Interviewer: The target is a DUF2584 domain-containing protein from the Terrabacteria group: MGMPCEVNSILKLKPTQGYPTALKPEHSYIGQKEGYRLFPIDVPIPLVDQAWMAHADVIITKLTWAEGVTHLEFKLARLYPSPFSVKG

The starting nanobody, numbered sequentially along its chain, is: QLQLVESGGGLVQAGGSLRLSCTASGFAAAMGWFRQGPGKEREFVASILWDGDNKYYADSVKGRFTISRDNAKNTLYLQMNSLKSEDTAVYYCAARGPGYDIGSTDPSEYKYWGKGTRVTVSS

Structure prediction before any mutation:
Amino acid sequence: MGMPCEVNSILKLKPTQGYPTALKPEHSYIGQKEGYRLFPIDVPIPLVDQAWMAHADVIITKLTWAEGVTHLEFKLARLYPSPFSVKG
Amino acid sequence: QLQLVESGGGLVQAGGSLRLSCTASGFAAAMGWFRQGPGKEREFVASILWDGDNKYYADSVKGRFTISRDNAKNTLYLQMNSLKSEDTAVYYCAARGPGYDIGSTDPSEYKYWGKGTRVTVSS
């Protein structure tokens, strides 16, 4: 890939950033990340926990930048049958 | 540390309208209204996200109550129309941070609470 942009292809969240307390398909959640960040909108991306494990696809439906923070609304699209590591 | 202050409660006749307000001291990812009637447990009324687009209502108030927020004023509103005697309660403003289901009606998922404002609907 020759593009230098910081478009994230995963949504990694710590619990304090809004990793969902329970993963429920078709339910929506709020996350936040410090700084103003870009994420794909309206397409499935992996939801990744603090340990770099992906458990589900999510679809980010809205990004809001306020007070130095990126606020994300996202829907849990599906749970994976088995979690997998995204750190290779 | 997040403070919520409700206002707008009062006495109103059945069929009337009332608008509740709640001023927050800072950012809240989701805010909502709960109520507690005499001798009853606290129950969910409505909730809304920061963006103003995602709104959720208890079945008992759908079509009669409208939740909204004004982010420039950090203020949450509840417009209550077609009031019934069953709507008599103390109404509480509540807020929560990220990580919980946006549509959750469970009061245990709300970390911050106001002191409440009383609404009395006379017949």

All structures and binding effects discussed here are computed, not measured.

What happens with Asp53 to Pro and Asn54 to Tyr, in the binder's CDR2 loop?

Designer: That design is predicted to bind worse. Asp53 originally forms a salt bridge with the target's Lys62, and Asn54 hydrogen-bonds to its Glu73. The variant cannot be placed reliably, so losing those polar contacts is only a possible cause. The starting design remains the template.

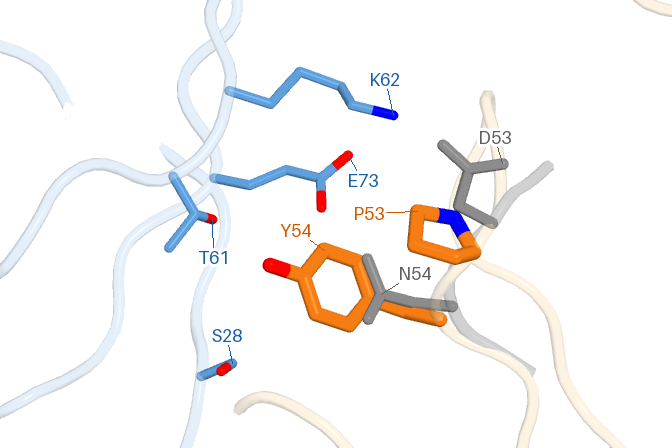
Asp53 to Pro and Asn54 to Tyr, overlaid on the earlier pose, with old side chains gray, new ones orange and target residues, including Lys62 and Glu73, blue. The close-ups each come from a single predicted structure, whose polar contacts are dashed; the description keeps to bonds found in a majority of the models.

Interviewer: What about Leu49 to Val in CDR2, with Tyr100 to Phe in CDR3?

Designer: Predicted binding is about the same, so the template stays. Leu49 rests against the target's Ile30 and Glu73, whereas the shorter Val only grazes Ile30. Phe keeps Tyr's contact with target Thr21, suggesting the hydroxyl matters little, although binder Gly99 loses a hydrogen bond to Thr21.

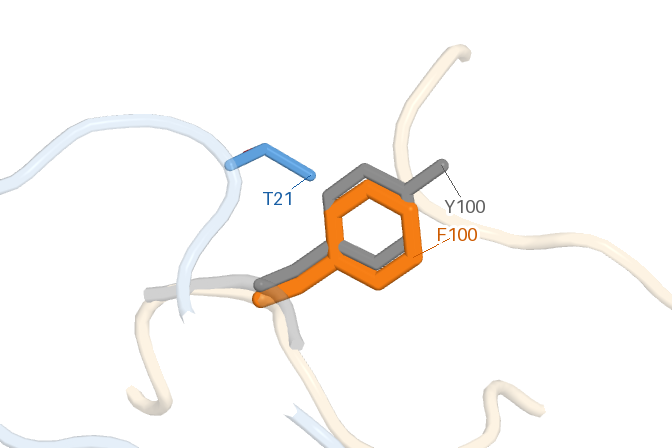
Tyr100 to Phe, beside target Thr21.

Interviewer: And Asn54 to Lys?

Designer: It is predicted to bind better and becomes the template. The hydrogen bond to target Glu73 becomes a salt bridge, and a positive charge probably suits a spot crowded with acidic groups. Nearby, binder Asp53 replaces Asp51 as Glu73's like-charged neighbor.

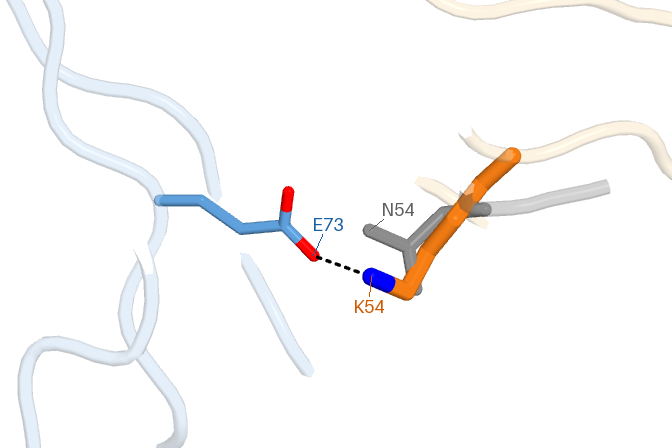
Asn54 to Lys, beside target Glu73.

Interviewer: How does Gly99 to Leu, in CDR3, fare?

Designer: It is predicted to bind far worse. Gly99 hydrogen-bonds through its backbone to target Thr21, a close approach that may leave no room for a side chain. No dependable binding position emerges with Leu.

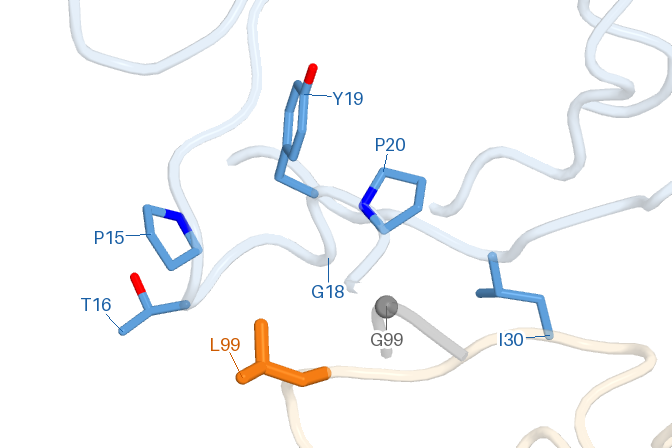
Gly99 to Leu, with target residues including Gly18, Tyr19, Pro20 and Ile30.

Interviewer: Further along that loop, what does Ile102 to Gln do?

Designer: Predicted binding is much worse. Ile102 pairs its backbone with target Ser28 and lies against Ser28, Tyr29, Ile30 and Glu73. The variant's placement is uncertain, but polar Gln is probably a poor substitute for a branched, hydrophobic residue along this strand.

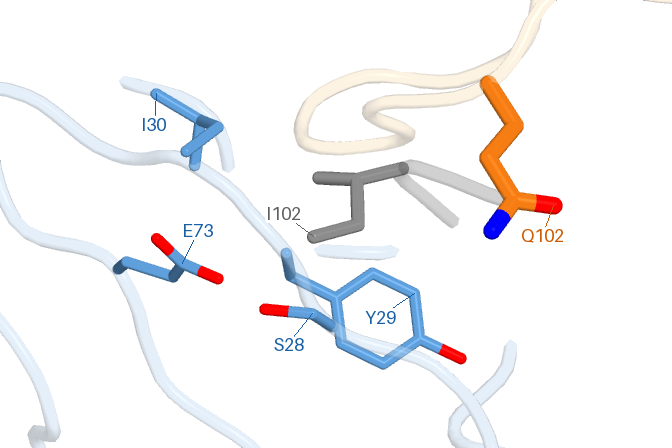
Ile102 to Gln, with target Ser28, Tyr29, Ile30 and Glu73.

Interviewer: What about Gly99 to Tyr?

Designer: This design is also predicted to bind far worse, with no trustworthy model of the complex. An aromatic ring plausibly keeps the backbone from reaching target Thr21 as glycine's does.

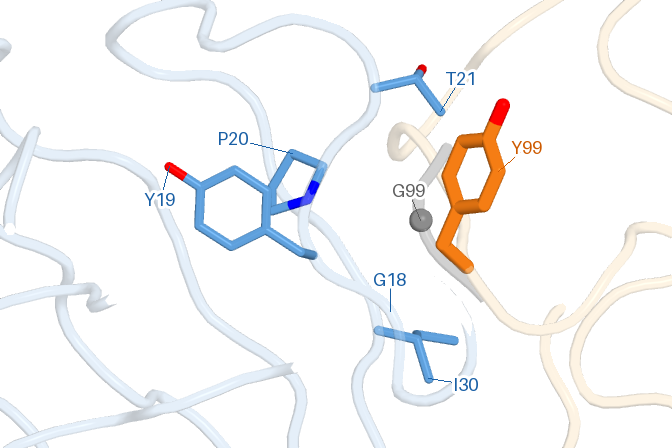
Gly99 to Tyr, overlaid on the earlier pose, with target Gly18 through Thr21 and Ile30.

Interviewer: And Pro98 to Leu together with Ile102 to Asp, both in CDR3?

Designer: The pair is predicted to bind far worse. Pro98 touches the target's Gln17 and Gly18, while Ile102 covers the strand around Tyr29. The new contacts cannot be established. Putting a charge against that strand could be costly, but this design alone cannot separate the mutations.

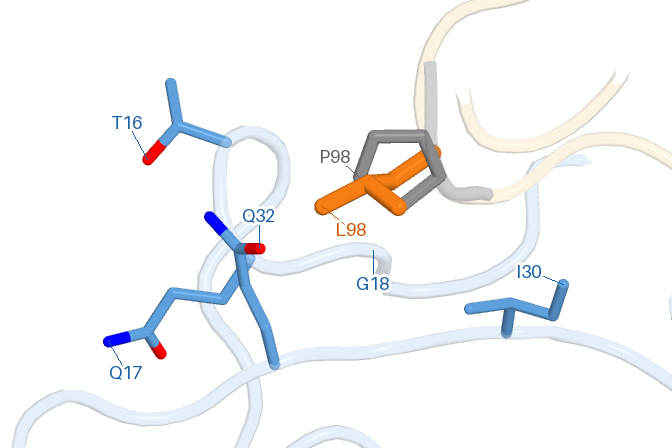
Pro98 to Leu in the double mutant, with target residues including Gln17, Gly18, Ile30 and Gln32.

Interviewer: What happens with Gly99 to Val?

Designer: Again, predicted binding is far worse, and the binder finds no reliable position. Even this smaller side chain fares badly, suggesting that the hydrogen bonding to target Thr21 depends on glycine's size or its unusual backbone freedom.

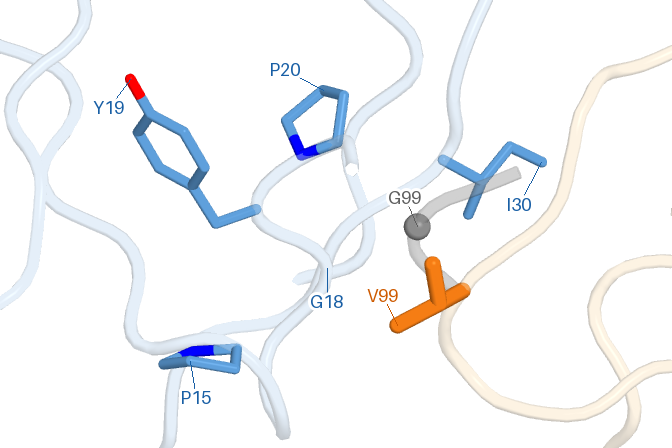
Gly99 to Val, with target residues including Gly18, Tyr19, Pro20 and Ile30.

Interviewer: And Pro98 to Leu by itself?

Designer: It is predicted to bind far better and becomes the template. Leu keeps the contacts with target Gln17 and Gly18 and also reaches Ile30 and Gln32, probably filling the space more fully. Binder Phe27 gains contact with Gln32, and binder Asp101 gains a hydrogen bond to the target's Ser28 backbone. This points to Ile102 to Asp as the damaging half of the earlier pair.

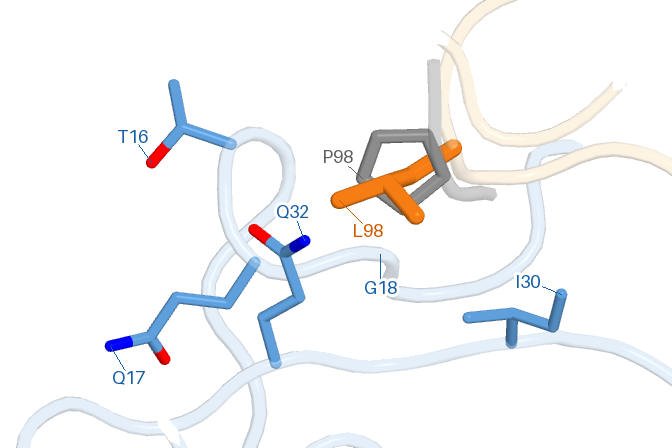
Pro98 to Leu alone, with target residues including Gln17, Gly18, Ile30 and Gln32.

Interviewer: What does Asp101 to Leu do, in the same loop?

Designer: The design is predicted to bind much worse. Asp101 hydrogen-bonds to the target's His27 and Ser28 backbone. Leu touches target Lys24, His27 and Tyr29, but its side chain cannot form hydrogen bonds, and the added packing apparently fails to compensate.

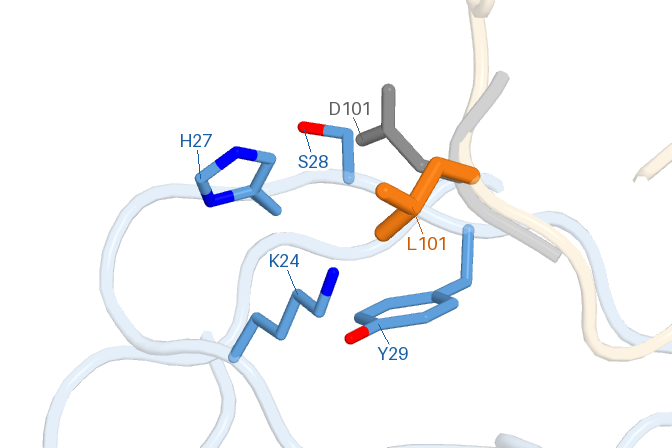
Asp101 to Leu, with target Lys24, His27, Ser28 and Tyr29.

Interviewer: How about Leu98 to Ile with Asp101 to Lys?

Designer: That combination is predicted to bind worse. Ile touches the same target residues as Leu, while Lys stays against His27 but loses Asp's hydrogen bonds. Position 101 is therefore the likelier cause, though Ile's different shape could contribute.

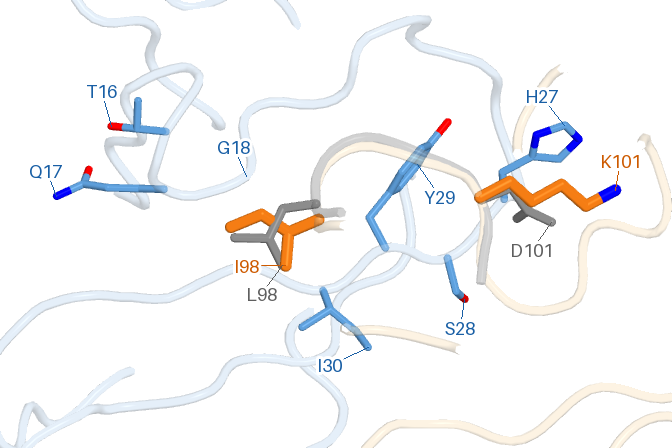
Leu98 to Ile and Asp101 to Lys, with target residues including Gln17, His27, Ser28 and Ile30.

Interviewer: What about Lys55 to Thr in CDR2, with Gly103 to Ser in CDR3?

Designer: Together they are predicted to bind better, and both enter the template. Neither position contacts the target consistently, before or after, so the contacts don't explain the gain. Binder Asp101 even loses its hydrogen bond to target Ser28, suggesting that its bond to His27 is the more important one.

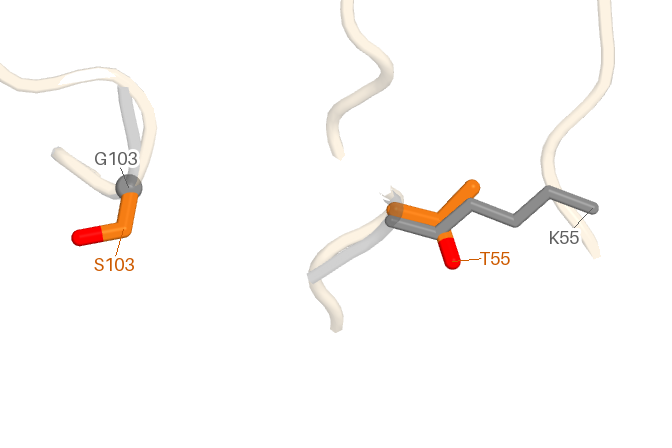
Lys55 to Thr and Gly103 to Ser, with no target residue close enough to draw.

Interviewer: And Trp50 to Gln in CDR2, with Leu98 to Asn?

Designer: Predicted binding is far worse. Trp50 lies against target Thr64 and His71, whereas Gln touches Lys62 and hydrogen-bonds to Thr64. Asn98 gains a hydrogen bond to target Gln32 but loses Ile30, as does binder Leu49. New hydrogen bonds, here and elsewhere, seem unable to replace the hydrophobic packing, though neither mutation can be blamed alone.

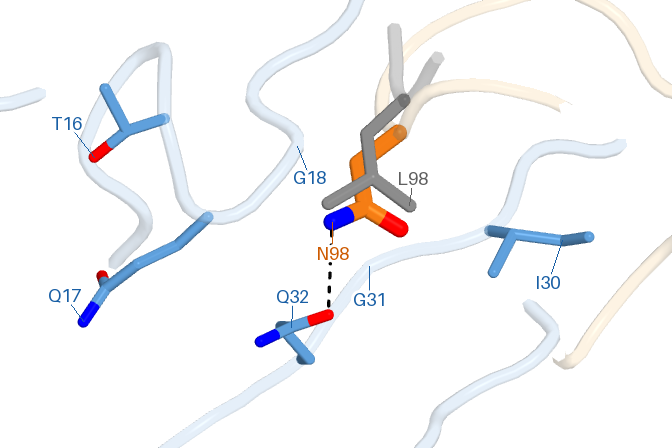
Leu98 to Asn, with target residues including Gln17, Gly18, Ile30 and Gln32.

Interviewer: What does Leu49 to Ile do?

Designer: It leaves predicted binding essentially unchanged. Both hydrophobic side chains rest on target Ile30, which binder Trp50 now touches too. The template keeps Leu.

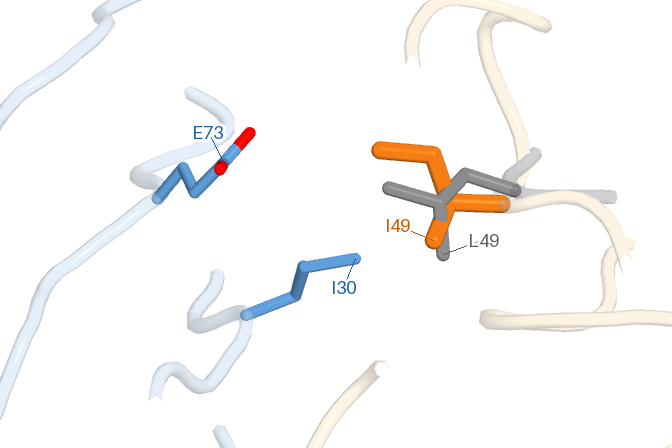
Leu49 to Ile, with target Ile30 and Glu73.

Interviewer: And Ala30 to Val, in the binder's CDR1?

Designer: The design is predicted to bind about as well as the template, so Ala stays. Neither residue makes lasting contact with the target, which may be why the extra bulk matters little.

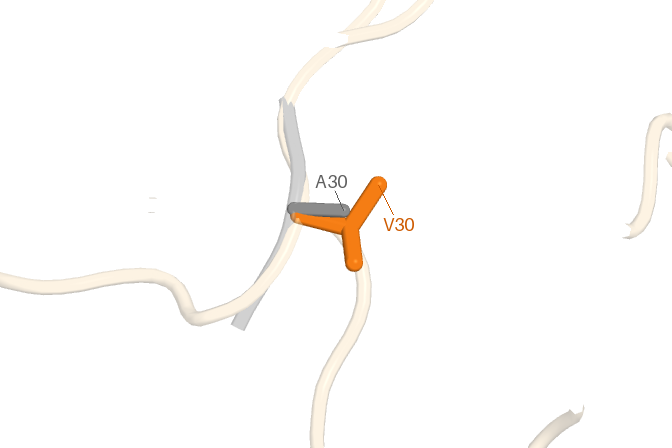
Ala30 to Val, with no target residue close enough to draw.

Interviewer: What about Asp53 to Ser?

Designer: There is no appreciable change in predicted binding, and Asp stays. Ser only brushes target Lys62, giving up the salt bridge, and binder Leu49 loses contact with Ile30. Removing a negative charge near target Glu73 may offset those losses.

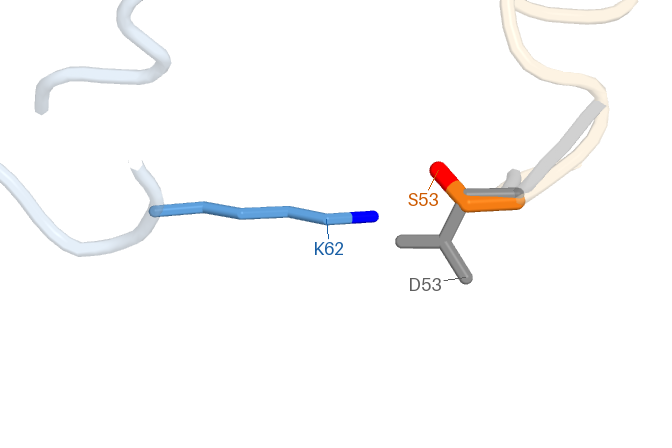
Asp53 to Ser, beside target Lys62.

Interviewer: Which design is best overall?

Designer: The template carrying Asn54 to Lys, Lys55 to Thr, Pro98 to Leu and Gly103 to Ser. Its interface is modelled with confidence, and it is predicted to bind far better than the start: QLQLVESGGGLVQAGGSLRLSCTASGFAAAMGWFRQGPGKEREFVASILWDGDKTYYADSVKGRFTISRDNAKNTLYLQMNSLKSEDTAVYYCAARGLGYDISSTDPSEYKYWGKGTRVTVSS

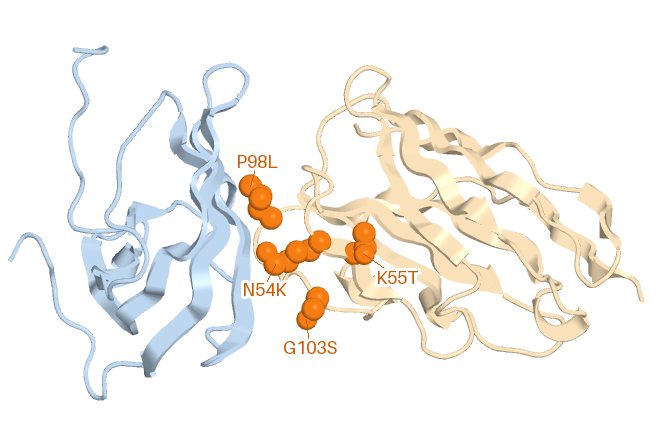
The final complex, with the target pale blue, the binder pale orange and side chains that differ from the start as orange spheres.

Interviewer: What does this target want from a binder?

Designer: The predictions favor a CDR3 fitted closely to the target strand around Ser28 and the neighboring loop. That means Leu98 reaching target Ile30 and Gln32, Gly99 bringing its backbone to Thr21, Asp101 hydrogen-bonding to His27, and hydrophobic Ile102 lying along the strand. Binder position 100 appears to accept Tyr or Phe.

In CDR2, they favor positive Lys54 opposite target Glu73. The best design also keeps Trp50 against target Thr64 and His71, and Asp51 paired with Lys62. Binder position 49 tolerates similar aliphatic residues, and position 53 tolerates Ser. Thr55 and Ser103 are favored as a pair, for unclear reasons.

The predictions argue against larger residues at 99, polar or charged ones at 102, losing the hydrogen bond to His27 at 101, making 50 and 98 polar together, and combining Pro53 with Tyr54.